Minibinder design against a TACK group cupin

The target is a cupin domain-containing protein from the TACK group of archaea, and the sequence used may be one domain of it. The site takes in the strand and flanking loops from Thr49 to Ser56, a proline-rich loop and the start of a helix from Pro114 to Glu124, and the stretch from Tyr12 to Leu22.

Target sequence: MPVINAKEITGYLVPKPAERELKVVLAPQLGNYDKATILLSLIPPGSSTGLHQHGSDEIMYVVSGEGEAIEIVEGKQTVTKIKPGYVIRTTPGIQHEIKNTGSTTLELFCVFIPPLPTAGAVAEAINKAKEYYSTKRQ

Starting binder, 69 residues: SNEVRRIRVRRRRLPDGKVRYTVYFELENGSENWMSKYFDDDDGDDGEGDDEEVPLSEEELRRLLLLMV

Here is the predicted structure of the unmutated complex.
Amino acid sequence: MPVINAKEITGYLVPKPAERELKVVLAPQLGNYDKATILLSLIPPGSSTGLHQHGSDEIMYVVSGEGEAIEIVEGKQTVTKIKPGYVIRTTPGIQHEIKNTGSTTLELFCVFIPPLPTAGAVAEAINKAKEYYSTKRQ
Amino acid sequence: SNEVRRIRVRRRRLPDGKVRYTVYFELENGSENWMSKYFDDDDGDDGEGDDEEVPLSEEELRRLLLLMV
Repeated sequence: MPVINAKEITGYLVPKPAERELKVVLAPQLGNYDKATILLSLIPPGSSTGLHQHGSDEIMYVVSGEGEAIEIVEGKQTVTKIKPGYVIRTTPGIQHEIKNTGSTTLELFCVFIPPLPTAGAVAEAINKAKEYYSTKRQ
Repeated sequence: SNEVRRIRVRRRRLPDGKVRYTVYFELENGSENWMSKYFDDDDGDDGEGDDEEVPLSEEELRRLLLLMV
């Protein structure tokens, strides 16, 4: 059973206006887990995910840093301050945005169920992870 | 496989002046998924509209997908 240091994985840098680094840890496309996409999202100070939603459930755990989780349900916005130890769960229909309001990187451990499709930023992040494993021989 | 067989893009103007783009993915394994992103609409039109299919150039689609997660 492999143990993975997720922080060593080469990430993909999503461009502005949702600048952040995505490090894919587990995914069907990597051949190492077929039930979810699991990644680290590294959001620099002053940046955010932008407002979005998706067909996969998402569970996020705040590893380090601080920020705000913004949720919009039926037009009603809720803003919750988040810090290490917080868990954020979203399901389809919930618009959400995670903002880094702190001065250090906001690091999130993220789980998507079902796994994300191989497209766009996800495809790029998977390719970076594949390149990492091919050169590290771990 | 989570490889994408077909992509469709829908756009909807929202009452709050935002525009929502939704990308629908038909996957090679027979399932579907989707992702939406919300942008400010700077033309000031606050009328709500229905979802509509949007013909994007290959470059426009590529740029949109790089902002989706």

All structures here are computed, as is every judgment of whether a change strengthens, weakens or preserves binding; nothing is measured. Each step makes its swaps in the binder's current lead, initially the starting design, and is compared with that lead.

Step 1. The variant with lysine 37 to asparagine and methionine 68 to glutamine shows no predicted gain or loss, and the lead stands. Asn37 removes a positive charge near target Arg20 but gives up lysine's hydrogen bond to the target's Thr49 backbone. Gln68 adds packing and a hydrogen bond at target Val122, so the changes may offset each other.

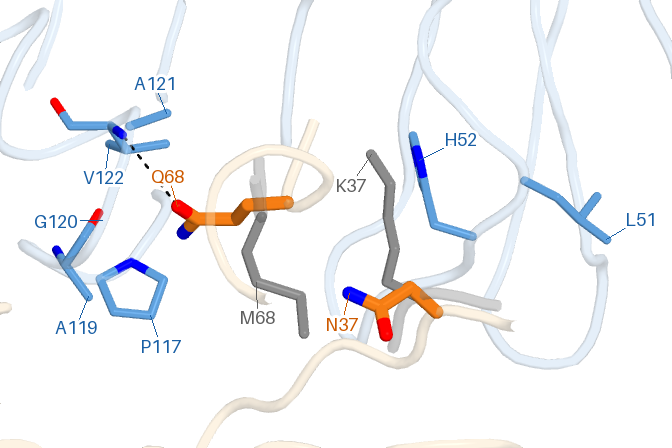
Lysine 37 to asparagine and methionine 68 to glutamine near target Leu51, His52 and Val122, with old side chains gray, new ones orange and target residues blue. Here and below, any dashes link polar atoms that lie close in one sampled model; some don't hold up in repeat predictions, and the text doesn't count them.

Step 2. Tyrosine 38 to glutamine with leucine 65 to isoleucine is a predicted regression from the current lead. The tyrosine lies against target Leu51, His52 and Gln95; glutamine hydrogen-bonds to Gln95 but cannot supply a ring's broad packing surface. Ile65 loses leucine's backbone hydrogen bond with target Ala121. Either loss could be responsible.

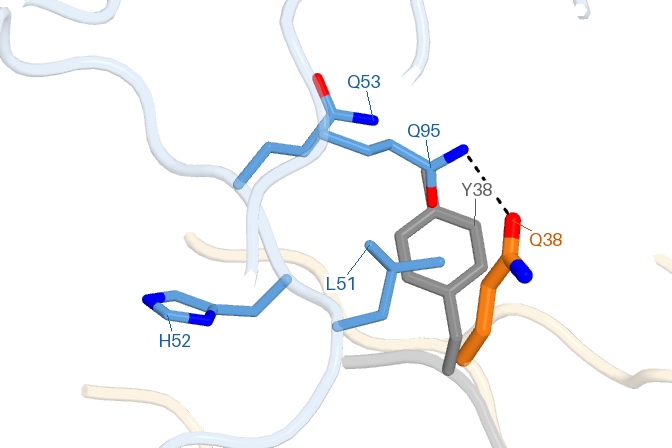
Tyrosine 38 to glutamine beside target Leu51, His52, Gln53 and Gln95.

Step 3. Swapping asparagine 33 to alanine and lysine 37 to isoleucine does not move predicted binding, so neither is kept. Ala33 still touches target Pro117 but loses the hydrogen bond to Ser56, while Ile37 only grazes target Leu51 and His52. Both original polar side chains appear dispensable.

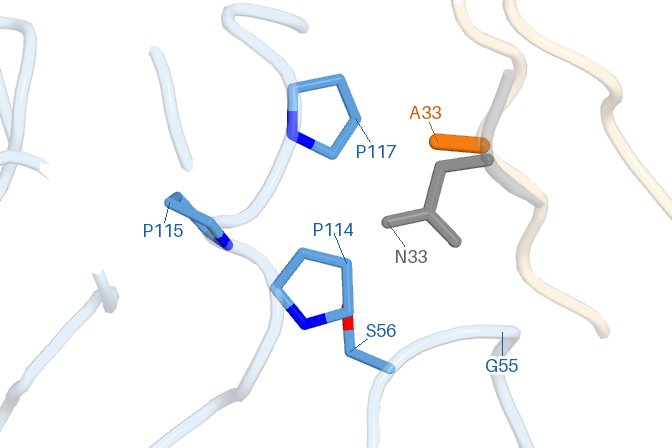
Asparagine 33 to alanine near target Gly55, Ser56 and Pro117.

Step 4. The variant with leucine 65 to serine and leucine 66 to tyrosine is predicted to bind far less strongly. Little Ser65 hardly reaches the target and lacks the backbone bond with its Ala121. Tyr66 leaves target Pro15 and Gly120 for Tyr12 and Glu124. Together they probably unseat the binder's helix.

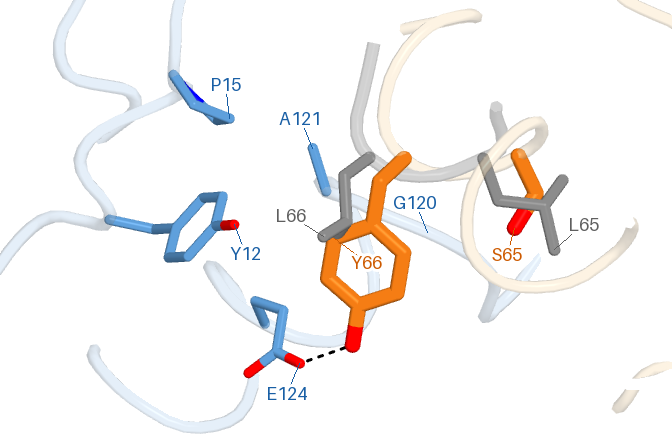
Leucine 65 to serine and leucine 66 to tyrosine among target Tyr12, Pro15, Gly120, Ala121 and Glu124.

Step 5. When introduced together, asparagine 2 to threonine and serine 36 to glutamate improve predicted binding, and this variant becomes the current lead. Thr2 keeps the backbone bonds to target Thr118, adds hydrogen bonds to Gln29 and Thr118, and packs against Pro28, Gln29 and Pro115. Its methyl and hydroxyl suit this partly nonpolar patch. Glu36 adds packing and a side-chain hydrogen bond at target Gln53. This step alone cannot divide the credit.

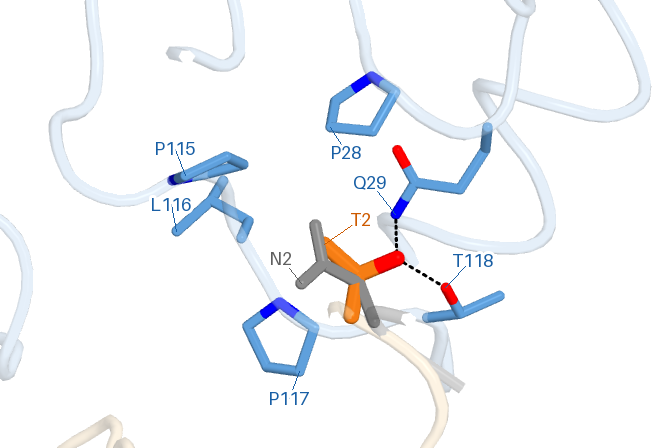
Asparagine 2 to threonine beside target Pro28, Gln29, Pro115 and Thr118.

Step 6. With valine 4 to isoleucine and glutamate 36 to aspartate, the binder is expected to bind much less tightly. Ile4 extends its packing from target Pro117 to Ala119, and Asp36 keeps the same kinds of contact with target Gln53 while also bonding to its backbone. The contacts do not explain the drop, although aspartate is generally a poor strand former.

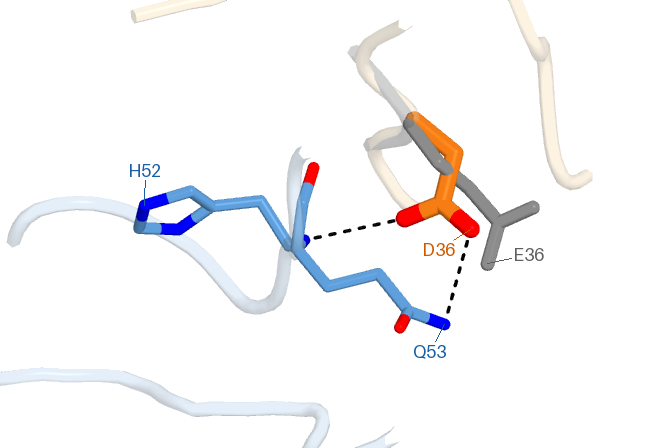
Glutamate 36 to aspartate next to target His52 and Gln53.

Step 7. The variant with arginine 12 to lysine and lysine 37 to arginine is predicted to bind better, and takes over as the current lead. Binder position 12 has no steady target contact either way. Arg37 keeps the hydrogen bond to the target's Thr49 backbone, and its charge no longer sits close to target Arg20. Binder Tyr38 also gains contacts with target His52 and Gln53. Eased repulsion may help, though removing the charge brought no net gain in steps 1 and 3.

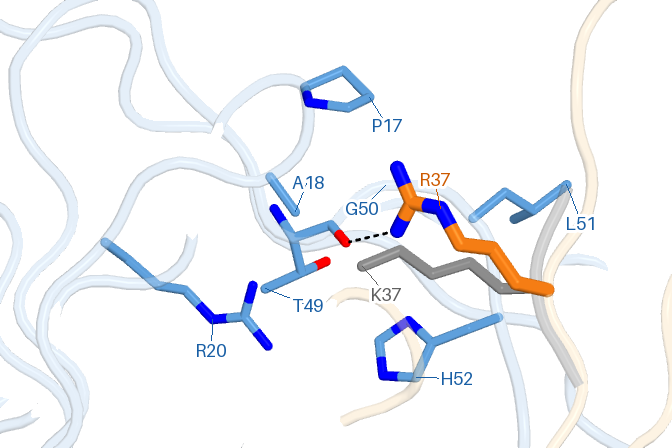
Lysine 37 to arginine near target Arg20, Thr49 and His52.

Step 8. Valine 4 to leucine with arginine 37 to tyrosine sets predicted binding back. Position 4 makes only glancing contact before and after. Tyr37 loses the bond to target Thr49 and merely brushes Leu51 and His52, so the ring seems to offer little in exchange. Neither swap is tested alone.

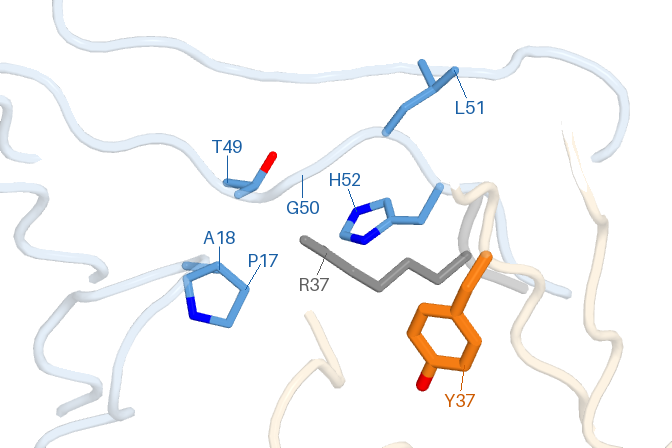
Arginine 37 to tyrosine near target Thr49, Leu51 and His52.

Step 9. Swapping leucine 27 to isoleucine and leucine 66 to proline impairs predicted binding. Ile27 draws back from target Pro117. Pro66 keeps target Pro15 but loses Tyr12 and Gly120, and binder Val69 loses its hold on target Arg20 and Leu116. Proline has no backbone NH and may distort the end of the helix.

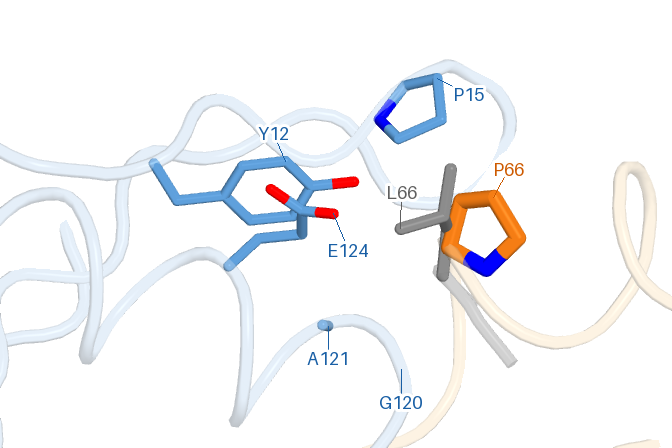
Leucine 66 to proline among target Tyr12, Pro15 and Gly120.

Step 10. The variant with asparagine 33 to glutamine and glutamate 36 to serine probably binds as strongly in the model, and the lead stays. Gln33 trades a hydrogen bond to target Ser56 for one to the Pro115 backbone. Ser36 retains only the backbone pairing with target Gln53. Since undoing this swap costs nothing evident, Thr2 looks the likelier source of the gain in step 5.

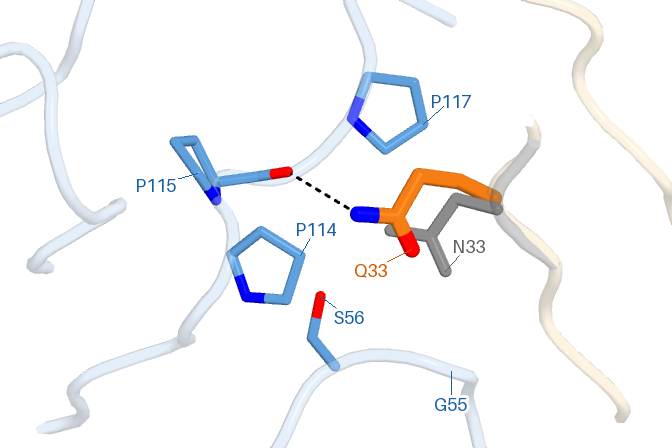
Asparagine 33 to glutamine near target Ser56, Pro115 and Pro117.

Step 11. When introduced together, phenylalanine 25 to proline and glutamate 36 to arginine severely impair predicted binding. Both new residues keep their predecessors' target partners, Pro117 and Ala119 for position 25 and Gln53 for position 36. However, binder Thr2 loses contact with target Pro28 and Gln29. Proline within a strand may disturb the binder's sheet, though the charge reversal could also contribute.

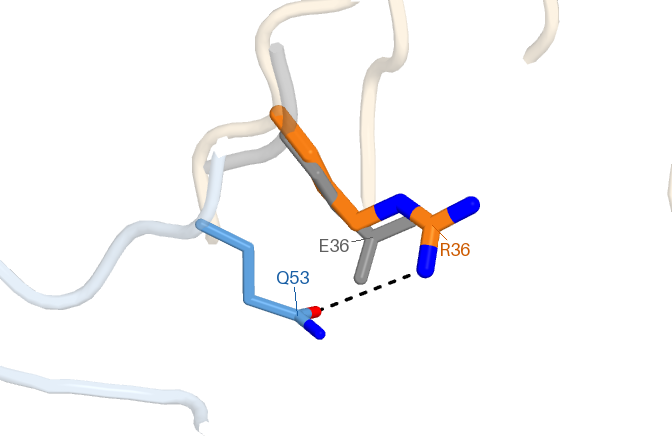
Glutamate 36 to arginine beside target Gln53.

Step 12. With lysine 18 to leucine and tryptophan 34 to histidine, the binder is expected to bind about as tightly, and neither is carried forward. Binder position 18 has no steady target contact. His34 loses tryptophan's reach to target Pro92, but keeps the backbone pairing with Gly55 and hydrogen-bonds to Gln53. A smaller, more polar ring seems sufficient.

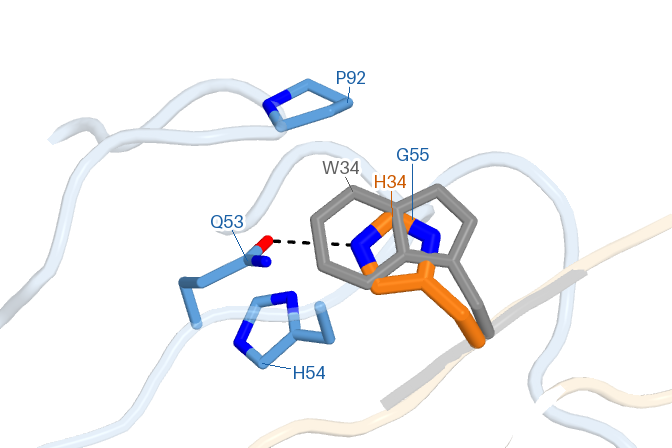
Tryptophan 34 to histidine against target Gln53, His54, Gly55 and Pro92.

Step 13. The variant with phenylalanine 25 to arginine and leucine 27 to aspartate is predicted to bind far worse. The original pair covers target Pro117 and Ala119 with hydrophobic side chains. Arg25 touches only Pro117, and Asp27 has no steady contact. Charged groups are probably a poor match for this nonpolar surface.

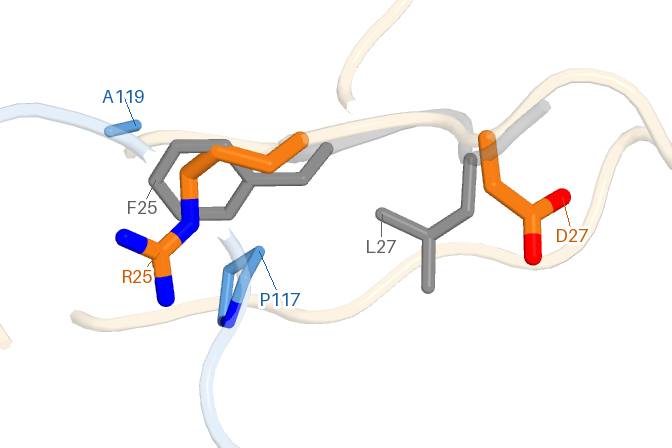
Phenylalanine 25 to arginine and leucine 27 to aspartate by target Pro117 and Ala119.

Step 14. Glutamate 3 to glutamine with leucine 65 to tryptophan falls behind the current lead in predicted binding. Gln3 preserves the hydrogen bond to target Thr118. Bulky Trp65 rests on target Ala119 and Gly120 but loses the backbone bond with Ala121, as isoleucine and serine did, which makes it the likelier cause.

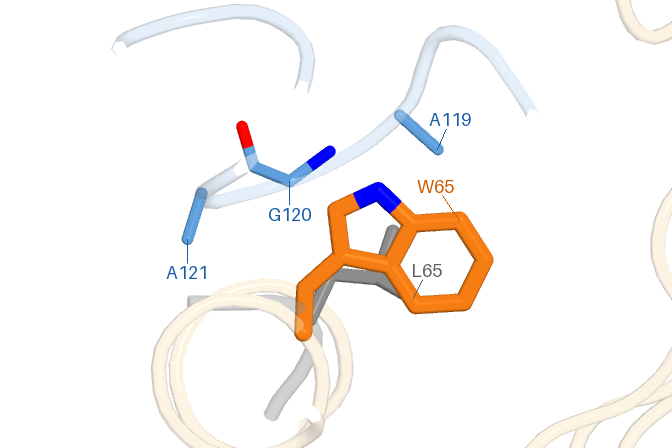
Leucine 65 to tryptophan beside target Ala119, Gly120 and Ala121.

Step 15. Swapping glutamate 36 to valine and leucine 67 to glutamate weakens predicted binding. Val36 loses the side-chain hydrogen bond to target Gln53, a loss tolerated with serine. Glu67 gives up leucine's packing on target Pro17, and neighboring binder Leu66 slips off target Tyr12 and Pro15. A charge on this hydrophobic face of the helix is the more plausible problem.

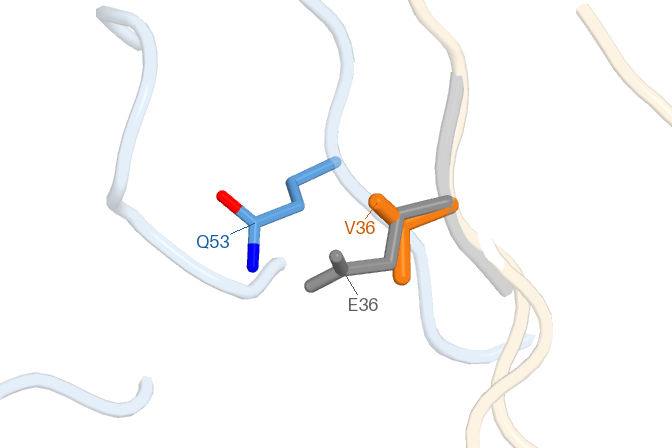
Glutamate 36 to valine next to target Gln53.

Step 16. The variant with glutamate 3 to glutamine and leucine 66 to lysine is predicted to bind about as strongly, leaving the lead in place. Gln3 now scarcely contacts target Thr118. Lys66 still packs against target Pro15, and its backbone hydrogen-bonds to Tyr12. Lysine's flexible hydrocarbon stem may stand in for leucine better than tyrosine or proline can.

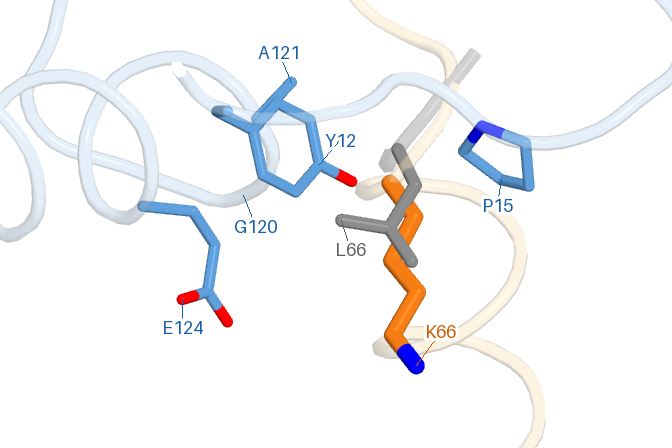
Leucine 66 to lysine among target Tyr12, Pro15 and Gly120.

Step 17. When introduced together, glutamate 36 to serine and aspartate 42 to glutamate have no clear effect on predicted binding and are not kept. Position 42 makes no steady target contact, and Ser36 again keeps just the backbone pairing with target Gln53. This supports the view that glutamate's extra contacts are optional.

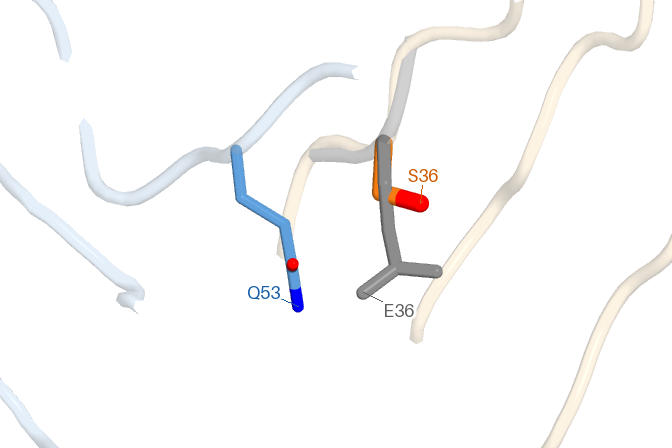
Glutamate 36 to serine beside target Gln53.

Step 18. With threonine 2 to valine and aspartate 46 to threonine, the binder is expected to bind just as tightly, so the lead holds. Position 46 has no steady target contact. Val2 lacks the hydroxyl but keeps the packing on target Pro28, Gln29 and Pro115 and the backbone pairing with Thr118. The branched shape shared by valine and threonine seems to matter more than the hydroxyl.

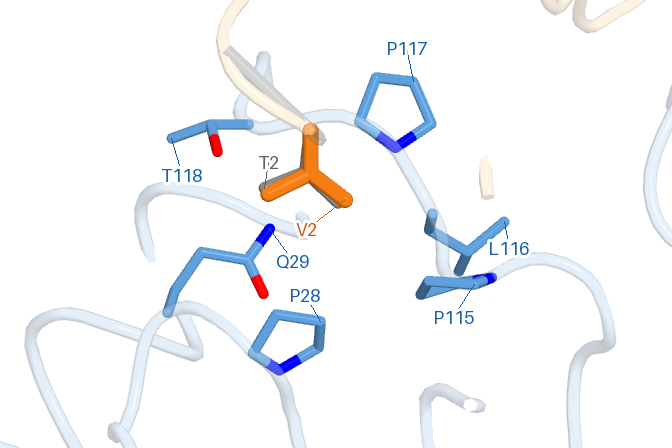
Threonine 2 to valine beside target Pro28, Gln29, Pro115 and Thr118.

The best design overall is the lead from step 7, carrying Thr2, Lys12, Glu36 and Arg37. It is predicted to bind far better than the starting design, with a confidently modelled interface.

Final binder: STEVRRIRVRRKRLPDGKVRYTVYFELENGSENWMERYFDDDDGDDGEGDDEEVPLSEEELRRLLLLMV

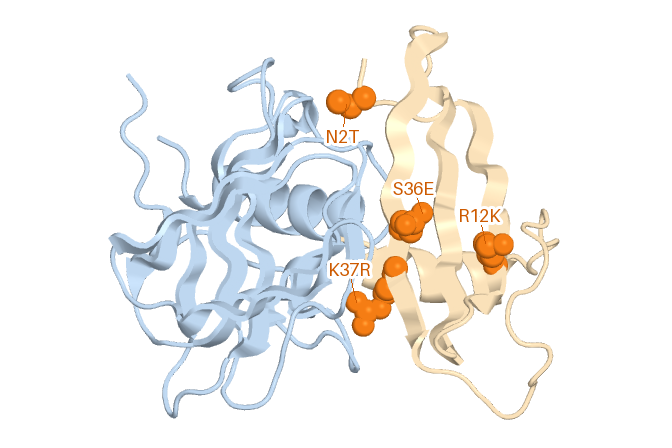
The whole final complex, with the target pale blue, the binder pale orange and the side chains that differ from the start as orange spheres.

For this target, the predictions favor a binder strand whose positions 34, 36 and 38 pair through the backbone with target Gly55, Gln53 and Leu51. Along it they favor tyrosine at 38, arginine at 37, glutamate or serine at 36, and tryptophan or histidine at 34, while position 33 is permissive. Around the target's Pro115 to Ala119 loop, they favor a small branched residue at binder position 2 and hydrophobic phenylalanine and leucine at 25 and 27. In the binder's helix they favor leucine at 65, bonded through its backbone to target Ala121, leucine or lysine at 66 against target Pro15, and leucine at 67 against target Pro17.

The predictions disfavor proline at binder positions 25 and 66, charges at 25, 27 and 67, and each tested replacement of Leu65. Variants with aspartate, arginine or valine at 36, tyrosine at 37 or 66, glutamine at 38, or a larger residue at 4 also fare worse. Because all swaps come in pairs, these single-position preferences remain inferences.